The target is a bacterial antibiotic biosynthesis monooxygenase.

Target sequence: MILEVAHIKTHAERESEFEEAMRQAAPILMASAGYIGHDIHRCVENPSQYILFVRWQTLEDHMQGFRGSSAFTQWRAILNPHFAEPPQVLHYNQTHAFGQKA

Starting minibinder sequence: SEEERALEEFIREIRRIREAFERGEIDWRAAYRLLSAIKRRLPNLKDADLQWDFEDLLQFAAIRDEKFRQQMIDLMSEIEEKLREALRRARQ

Folding the sequences together gives this model.
């Protein structure tokens, strides 16, 4: 399992439009091979900033599978108009897990 | 024009990096450094699609995994082609 983390900046005063676009795009991502789950968070301190977490079975599932697919073209077409700048994307391996609450 | 000259320069730089990387003349680290220098000048091109593609390219260069070598080379070729299309439009 690998965690994709995307830092997103949207256009000011258009946050609800972005959030709706993310909802519309979700099935495209969810249908991808190796997809495990995703969630999106709006920054409290800077309301036009978001962080997207996507869990993939492997790095290749994201970087080759999804990124190399027509599904990615569709995903990008829905979301790109809402980004004020290119998202900053990194991948993380989990080293430890602490404190699991039910 | 100034746009034409900038596009011609970006095309030459991308081609040189792609060919050198393809031939093994530069490694992942050198490719990342050279592409990062180009990226810093890229906002002078008002083309969001190219900026997104360049972010993807730099991500491959930062991962430095041989499994993605051909995909990175292919993406450089795609960016080069898009720059050539932009140059053709600028010359019309």
């Amino acid at each position: 399992m690998i965690l994709e983390v995307a830092h997103i900046k949207t256009h000011a005063e258009r946050e609800s439009e972005f959030e709706e676009a993310m909802r519309q795009a979700a099935p495209i991502l969810m249908a991808s091979a190796g997809y495990i789950g995703h969630d999106i968070h709006r920054c409290v301190e800077n309301p036009s900033q978001y962080i997207l977490f996507v869990r993939w079975q492997t790095l290749e599932d994201h970087m080759q599978g999804f990124r190399g697919s027509s599904a990615f073209t569709q995903w990008r077409a829905i979301l790109n108009p809402h980004f004020a700048e290119p998202p900053q994307v990194l991948h993380y391996n989990q080293t430890h897990a602490f404190g699991q609450k039910a | 024009s100034e746009e034409e000259r900038a596009l011609e320069e970006f095309i030459r730089e991308i081609r040189r990096i792609r060919e050198a990387f393809e031939r093994g003349e530069i490694d992942w680290r050198a490719a990342y450094r050279l592409l990062s220098a180009i990226k810093r000048r890229l906002p002078n091109l008002k083309d969001a699609d190219l900026q997104w593609d360049f972010e993807d390219l730099l991500q491959f260069a930062a991962i430095r995994d041989e499994k993605f070598r051909q995909q990175m080379i292919d993406l450089m070729s795609e960016i080069e082609e898009k720059l050539r299309e932009a140059l053709r439009r600028a010359r019309q």

All structures and binding outcomes here are computed estimates, and none has been measured.

The first mutant changes the binder's tryptophan 52 to glutamine and phenylalanine 68 to serine, and is predicted to bind worse. Trp52, on the third helix, lies against the target's Arg76, Asn80, Phe83, Pro86 and Pro87, whereas glutamine only touches Pro86 and hydrogen-bonds to Asn80. Phe68, in the following loop, covers the target's Leu59, Glu60, Met63 and Gln64, whereas serine just hydrogen-bonds to Gln64. These bonds seem a poor exchange for broad aromatic surfaces.

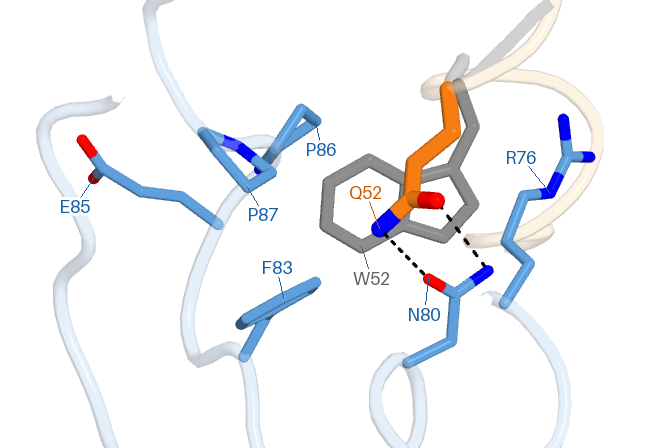
Tryptophan 52 to glutamine, with the old side chain in gray, the new in orange, and target residues including Arg76, Asn80, Phe83 and Pro86 in blue. These views use one predicted model apiece and draw its polar contacts as dashes; a bond that most other predictions lack is treated as absent in the text.

The effect of changing glutamine 51 to methionine, glutamine 59 to proline and phenylalanine 60 to methionine is predicted to be detrimental. No reliable complex emerges. In the parent sequence, the running best, Gln59 hydrogen-bonds to the target's Arg67, His91 and Val89 backbone, and Phe60 rests on target Met63. Proline cannot donate those bonds and tends to bend helices, making it a plausible cause.

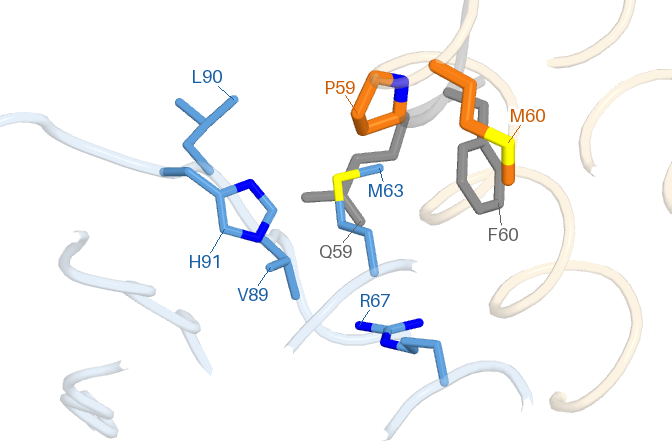
Glutamine 59 to proline and phenylalanine 60 to methionine, near target Met63, Arg67, Val89 and His91.

For aspartate 53 to glutamate, lysine 67 to threonine and phenylalanine 68 to methionine, the computed consequence is a loss of binding. Methionine reaches the same target residues as the ring it replaces. However, Thr67 lacks lysine's salt bridge to target Glu60, and both Glu53 and the unchanged Asp49 lose their pairing with target Arg76. The missing charge pairs may explain the decline.

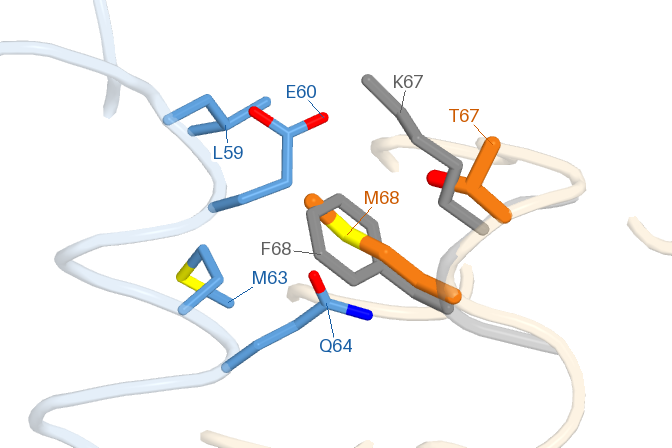
Lysine 67 to threonine and phenylalanine 68 to methionine, beside target Leu59, Glu60, Met63 and Gln64.

Mutating isoleucine 63 to valine, phenylalanine 68 to asparagine and glutamine 71 to methionine severely compromises predicted affinity. The model cannot place this mutant with confidence. The parent's Ile63 and Phe68 both cover the target's Leu59 and Met63, so shortening one and making the other polar probably exposes this hydrophobic patch. Methionine also cannot reproduce Gln71's hydrogen bond to the target backbone.

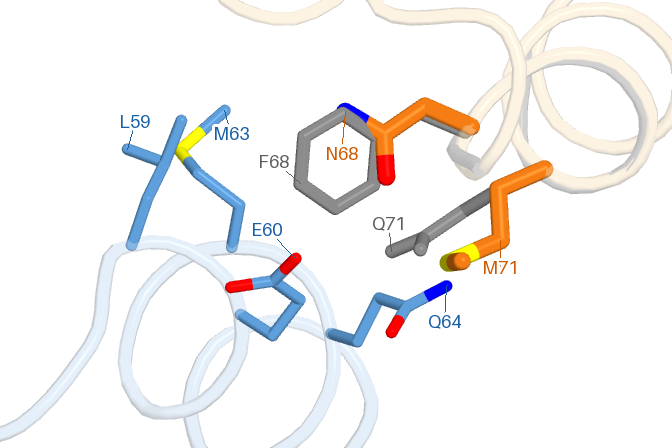
Phenylalanine 68 to asparagine and glutamine 71 to methionine, overlaid on the parent's pose beside target Leu59, Glu60, Met63 and Gln64.

If phenylalanine 60 were changed to tyrosine and isoleucine 63 to leucine, binding would be expected to improve. Tyrosine keeps a ring against target Met63, and its hydroxyl allows a hydrogen bond to that residue's backbone, while binder Gln71 gives up its own bond there. Leu63 touches target Leu59 but no longer Met63. Further along the helix, Asp49 gains a hydrogen bond to target Asn80, and Trp52 reaches target Trp75. Both mutations enter the parent sequence.

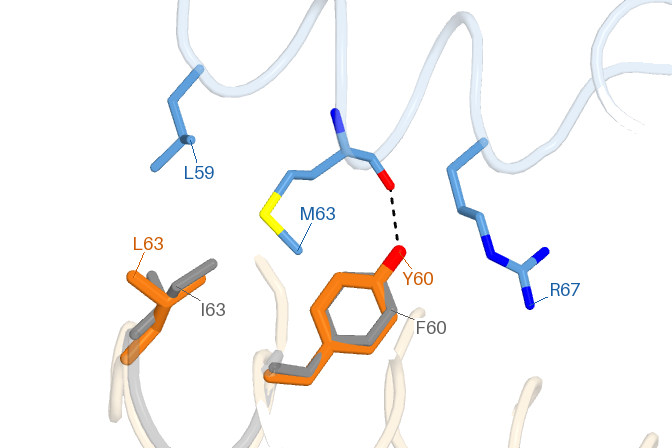
Phenylalanine 60 to tyrosine and isoleucine 63 to leucine, near target Leu59, Met63 and Arg67.

The variant with aspartate 56 to isoleucine and phenylalanine 68 to leucine is predicted to bind about as well as the parent. Ile56 gives up a salt bridge to target Arg67 but still lies along it and now reaches target Phe72. Leu68 loses touch with the target's Leu59 and Glu60. A gain and a loss may be cancelling, and the parent stands.

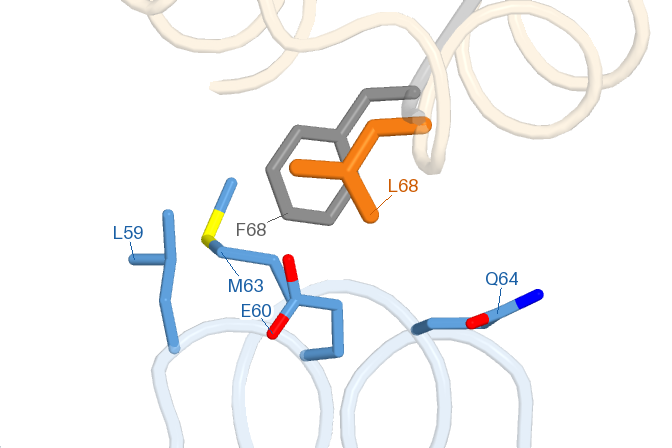
Phenylalanine 68 to leucine, beside target Leu59, Glu60, Met63 and Gln64.

The modelled effect of aspartate 49 to methionine with glutamine 51 to glutamate is neutral. Methionine lies against the target's Arg76 and Asn80, apparently making up for aspartate's salt bridge and hydrogen bond to them. Glu51 only grazes target Pro86, where glutamine sat more closely. Neither mutation is adopted here.

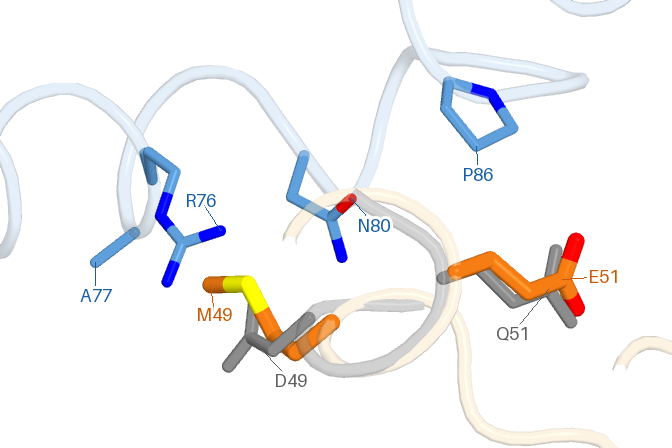
Aspartate 49 to methionine and glutamine 51 to glutamate, near target Arg76, Asn80 and Pro86.

Combining aspartate 56 to isoleucine, glutamine 59 to glutamate and glutamine 71 to alanine gives a predicted gain. Ile56 again meets the target's Arg67 and Phe72. This time Glu59 takes over the salt bridge to Arg67 and leans on target Val89, though glutamine's backbone hydrogen bond is lost. Moving the acid along the helix seems to satisfy the arginine while freeing position 56 for hydrophobic contact. Ala71 withdraws from target Gln64. All three mutations are carried forward.

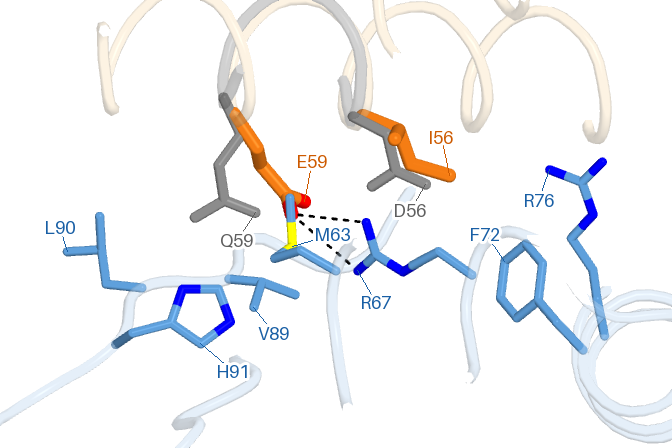
Aspartate 56 to isoleucine and glutamine 59 to glutamate, near target Arg67, Phe72 and Val89.

Mutating aspartate 53 to glutamate and phenylalanine 68 to glutamate sharply reduces predicted affinity, and no dependable binding arrangement is found. Glu68 would put a negative charge over the target's Leu59 and Met63, close to its acidic Glu60, which suggests both costly burial and repulsion. Lengthening residue 53 may also disturb its salt bridge to target Arg76.

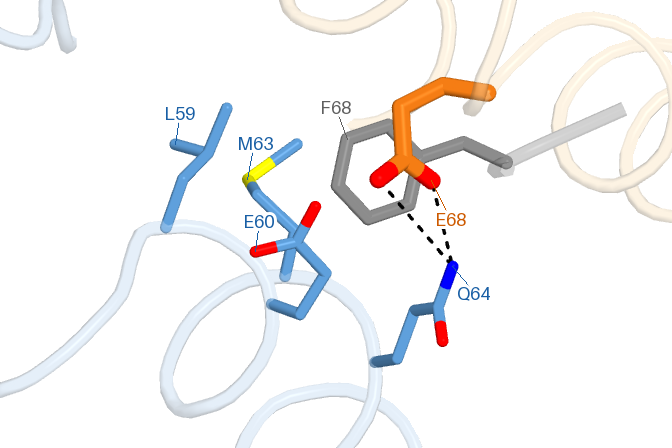
Phenylalanine 68 to glutamate, beside target Leu59, Glu60, Met63 and Gln64.

With alanine 48 changed to serine and aspartate 49 to methionine, the prediction is improved binding. Alanine only brushes target Asn80, whereas serine hydrogen-bonds to it. Met49 again trades aspartate's polar bonds for nonpolar contact with the target's Arg76 and Asn80. The two may complement each other, with serine supplying the bond to Asn80 that methionine forfeits. Both join the parent sequence.

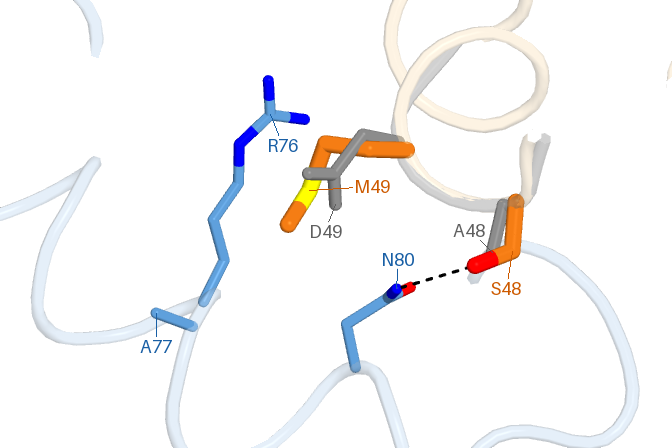
Alanine 48 to serine and aspartate 49 to methionine, near target Arg76, Ala77 and Asn80.

The mutant carrying glutamate 55 to glutamine and lysine 82 to glycine is predicted to bind much like the parent. Gln55 stays against target Pro86 and adds a hydrogen bond to target Gln88. Gly82, in the fourth helix, removes a positive charge near target Arg76. Both look helpful, so the contacts do not explain the lack of gain. The parent is retained.

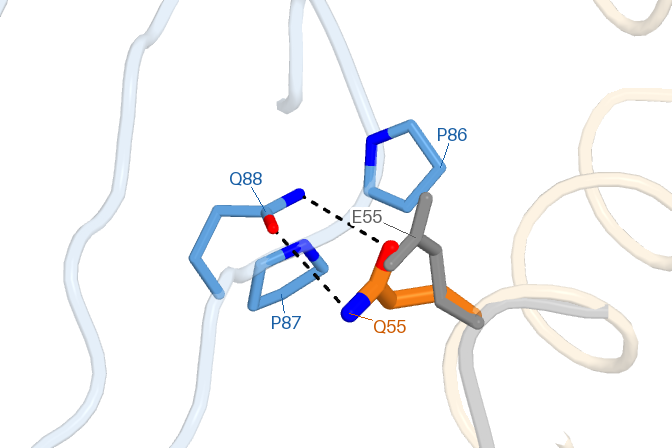
Glutamate 55 to glutamine, beside target Pro86, Pro87 and Gln88.

The computed effect of glutamine 51 to arginine with glutamate 59 to lysine is unfavorable. Residue 51 remains at the margin of target Pro86. Lys59 touches the target's Met63 and His91 and hydrogen-bonds to its Val89 backbone, but cannot pair with Arg67. Reversing the charge beside that arginine is the likelier cause.

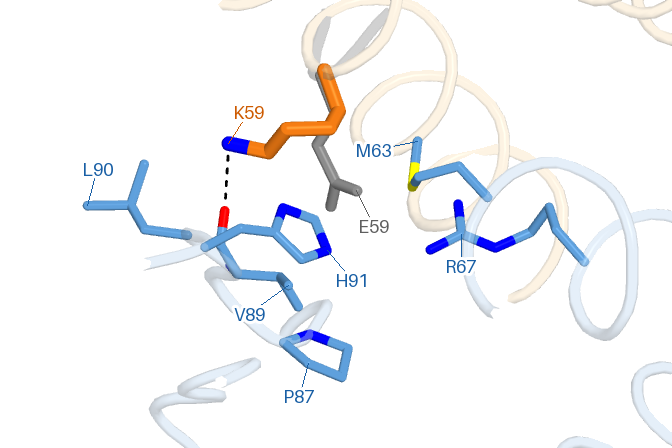
Glutamate 59 to lysine, near target Met63, Arg67, Val89 and His91.

Pairing glutamate 55 to glutamine with isoleucine 79 to threonine makes no appreciable difference to predicted binding. Gln55 again hydrogen-bonds to target Gln88, while residue 79 has no lasting contact with the target in either form. Position 55 appears to accept acid or amide alike, and the parent is unchanged.

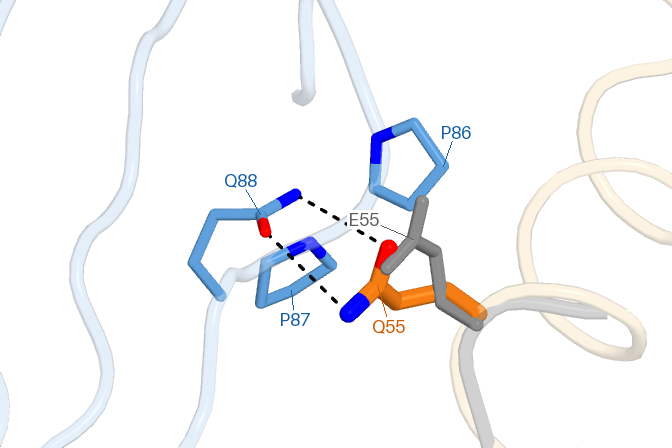
Glutamate 55 to glutamine, with target Pro86, Pro87 and Gln88.

Mutating glutamine 51 to glutamate and tyrosine 60 to valine lowers predicted affinity. Valine hardly reaches target Met63 and cannot hydrogen-bond to its backbone as tyrosine does. Glu51 stays peripheral and was tolerated in an earlier mutant, so losing the tyrosine probably matters more.

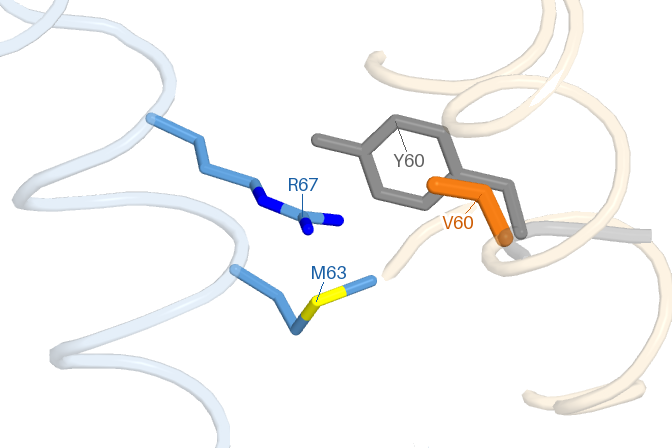
Tyrosine 60 to valine, near target Met63 and Arg67.

If aspartate 53 became glutamate and glutamate 59 became isoleucine, modelled binding would suffer. Here Glu53 keeps the salt bridge to target Arg76. Ile59 rests on the target's Met63 and Val89 but forfeits the bridge to Arg67, while Trp52 slips from target Trp75 and Pro86. Nonpolar contact at position 59 seems not to replace the charge pair, though Glu53 may share responsibility.

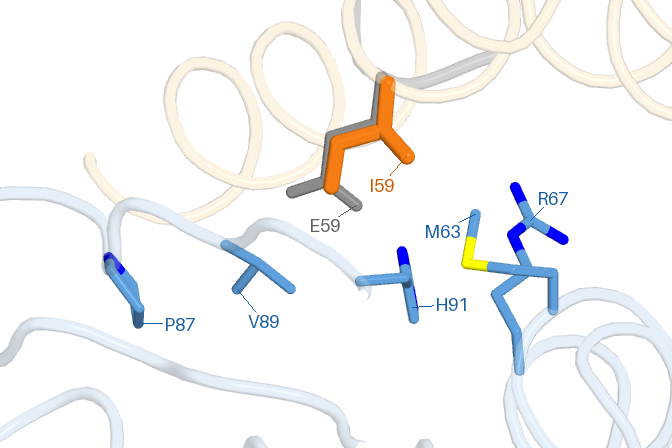
Glutamate 59 to isoleucine, near target Met63, Arg67 and Val89.

The variant with methionine 49 to histidine and tyrosine 60 to phenylalanine is predicted to bind less well. Histidine stays against the target's Arg76 and Asn80 and adds hydrogen bonds to both. Phe60 still covers target Met63 but loses the bond to its backbone. This points to a role for the tyrosine hydroxyl, although histidine may carry a cost that its contacts do not show.

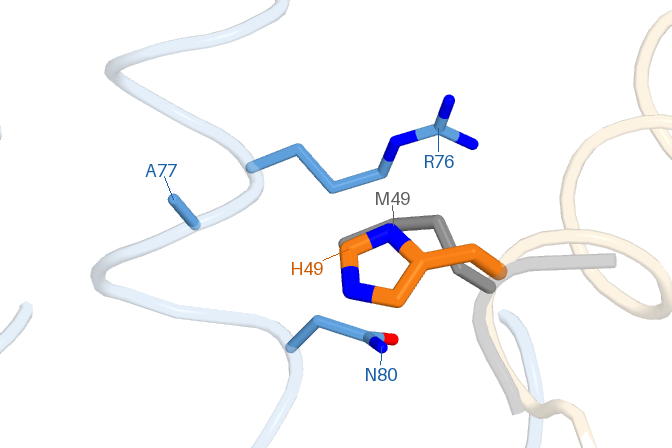
Methionine 49 to histidine, beside target Arg76, Ala77 and Asn80.

The predicted effect of lysine 67 to tryptophan with phenylalanine 68 to isoleucine is detrimental. Trp67 spreads over the target's Leu59, Glu60, Met63 and Gln64 but has no charge to pair with Glu60. Ile68 reaches only Met63 and Gln64. Bulk at position 67 apparently fails to repay the lost salt bridge and the smaller neighbor.

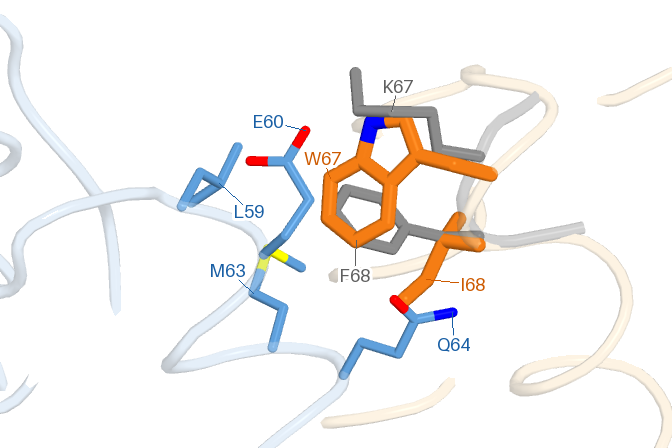
Lysine 67 to tryptophan and phenylalanine 68 to isoleucine, beside target Leu59, Glu60, Met63 and Gln64.

The best design is therefore the surviving parent sequence, with Ser48, Met49, Ile56, Glu59, Tyr60, Leu63 and Ala71. It is predicted to bind far better than the starting minibinder, through a confidently modelled interface.

Final sequence: SEEERALEEFIREIRRIREAFERGEIDWRAAYRLLSAIKRRLPNLKDSMLQWDFEILLEYAALRDEKFRQAMIDLMSEIEEKLREALRRARQ

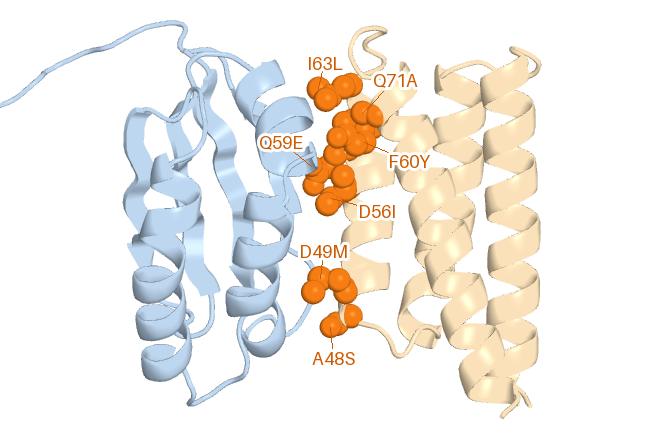
The final complex, with the target in pale blue, the binder in pale orange, and side chains that differ from the start as orange spheres.

The predictions favor a binder that covers the target with large nonpolar side chains along its third helix and the following loop, though no mutation was examined alone. Trp52 spans the surface from target Trp75 to Pro87, Ile56 meets target Phe72, and Tyr60, Leu63 and Phe68 cover the patch formed by target Leu59 and Met63. Position 60 does best with both a ring and a hydroxyl. Among the polar contacts, the models favor aspartate at 53 for target Arg76, glutamate at 59 for target Arg67, and lysine at 67 for target Glu60. Target Asn80 is well served by a small hydrogen-bonding residue at 48 beside methionine at 49.

The predictions argue against polar or acidic residues at binder position 68, against shrinking the rings at 52 and 60, against proline or a positive or nonpolar side chain at 59, and against giving up Asp53 or Lys67. Positions 51, 55, 79 and 82 appear to offer little with the substitutions tried.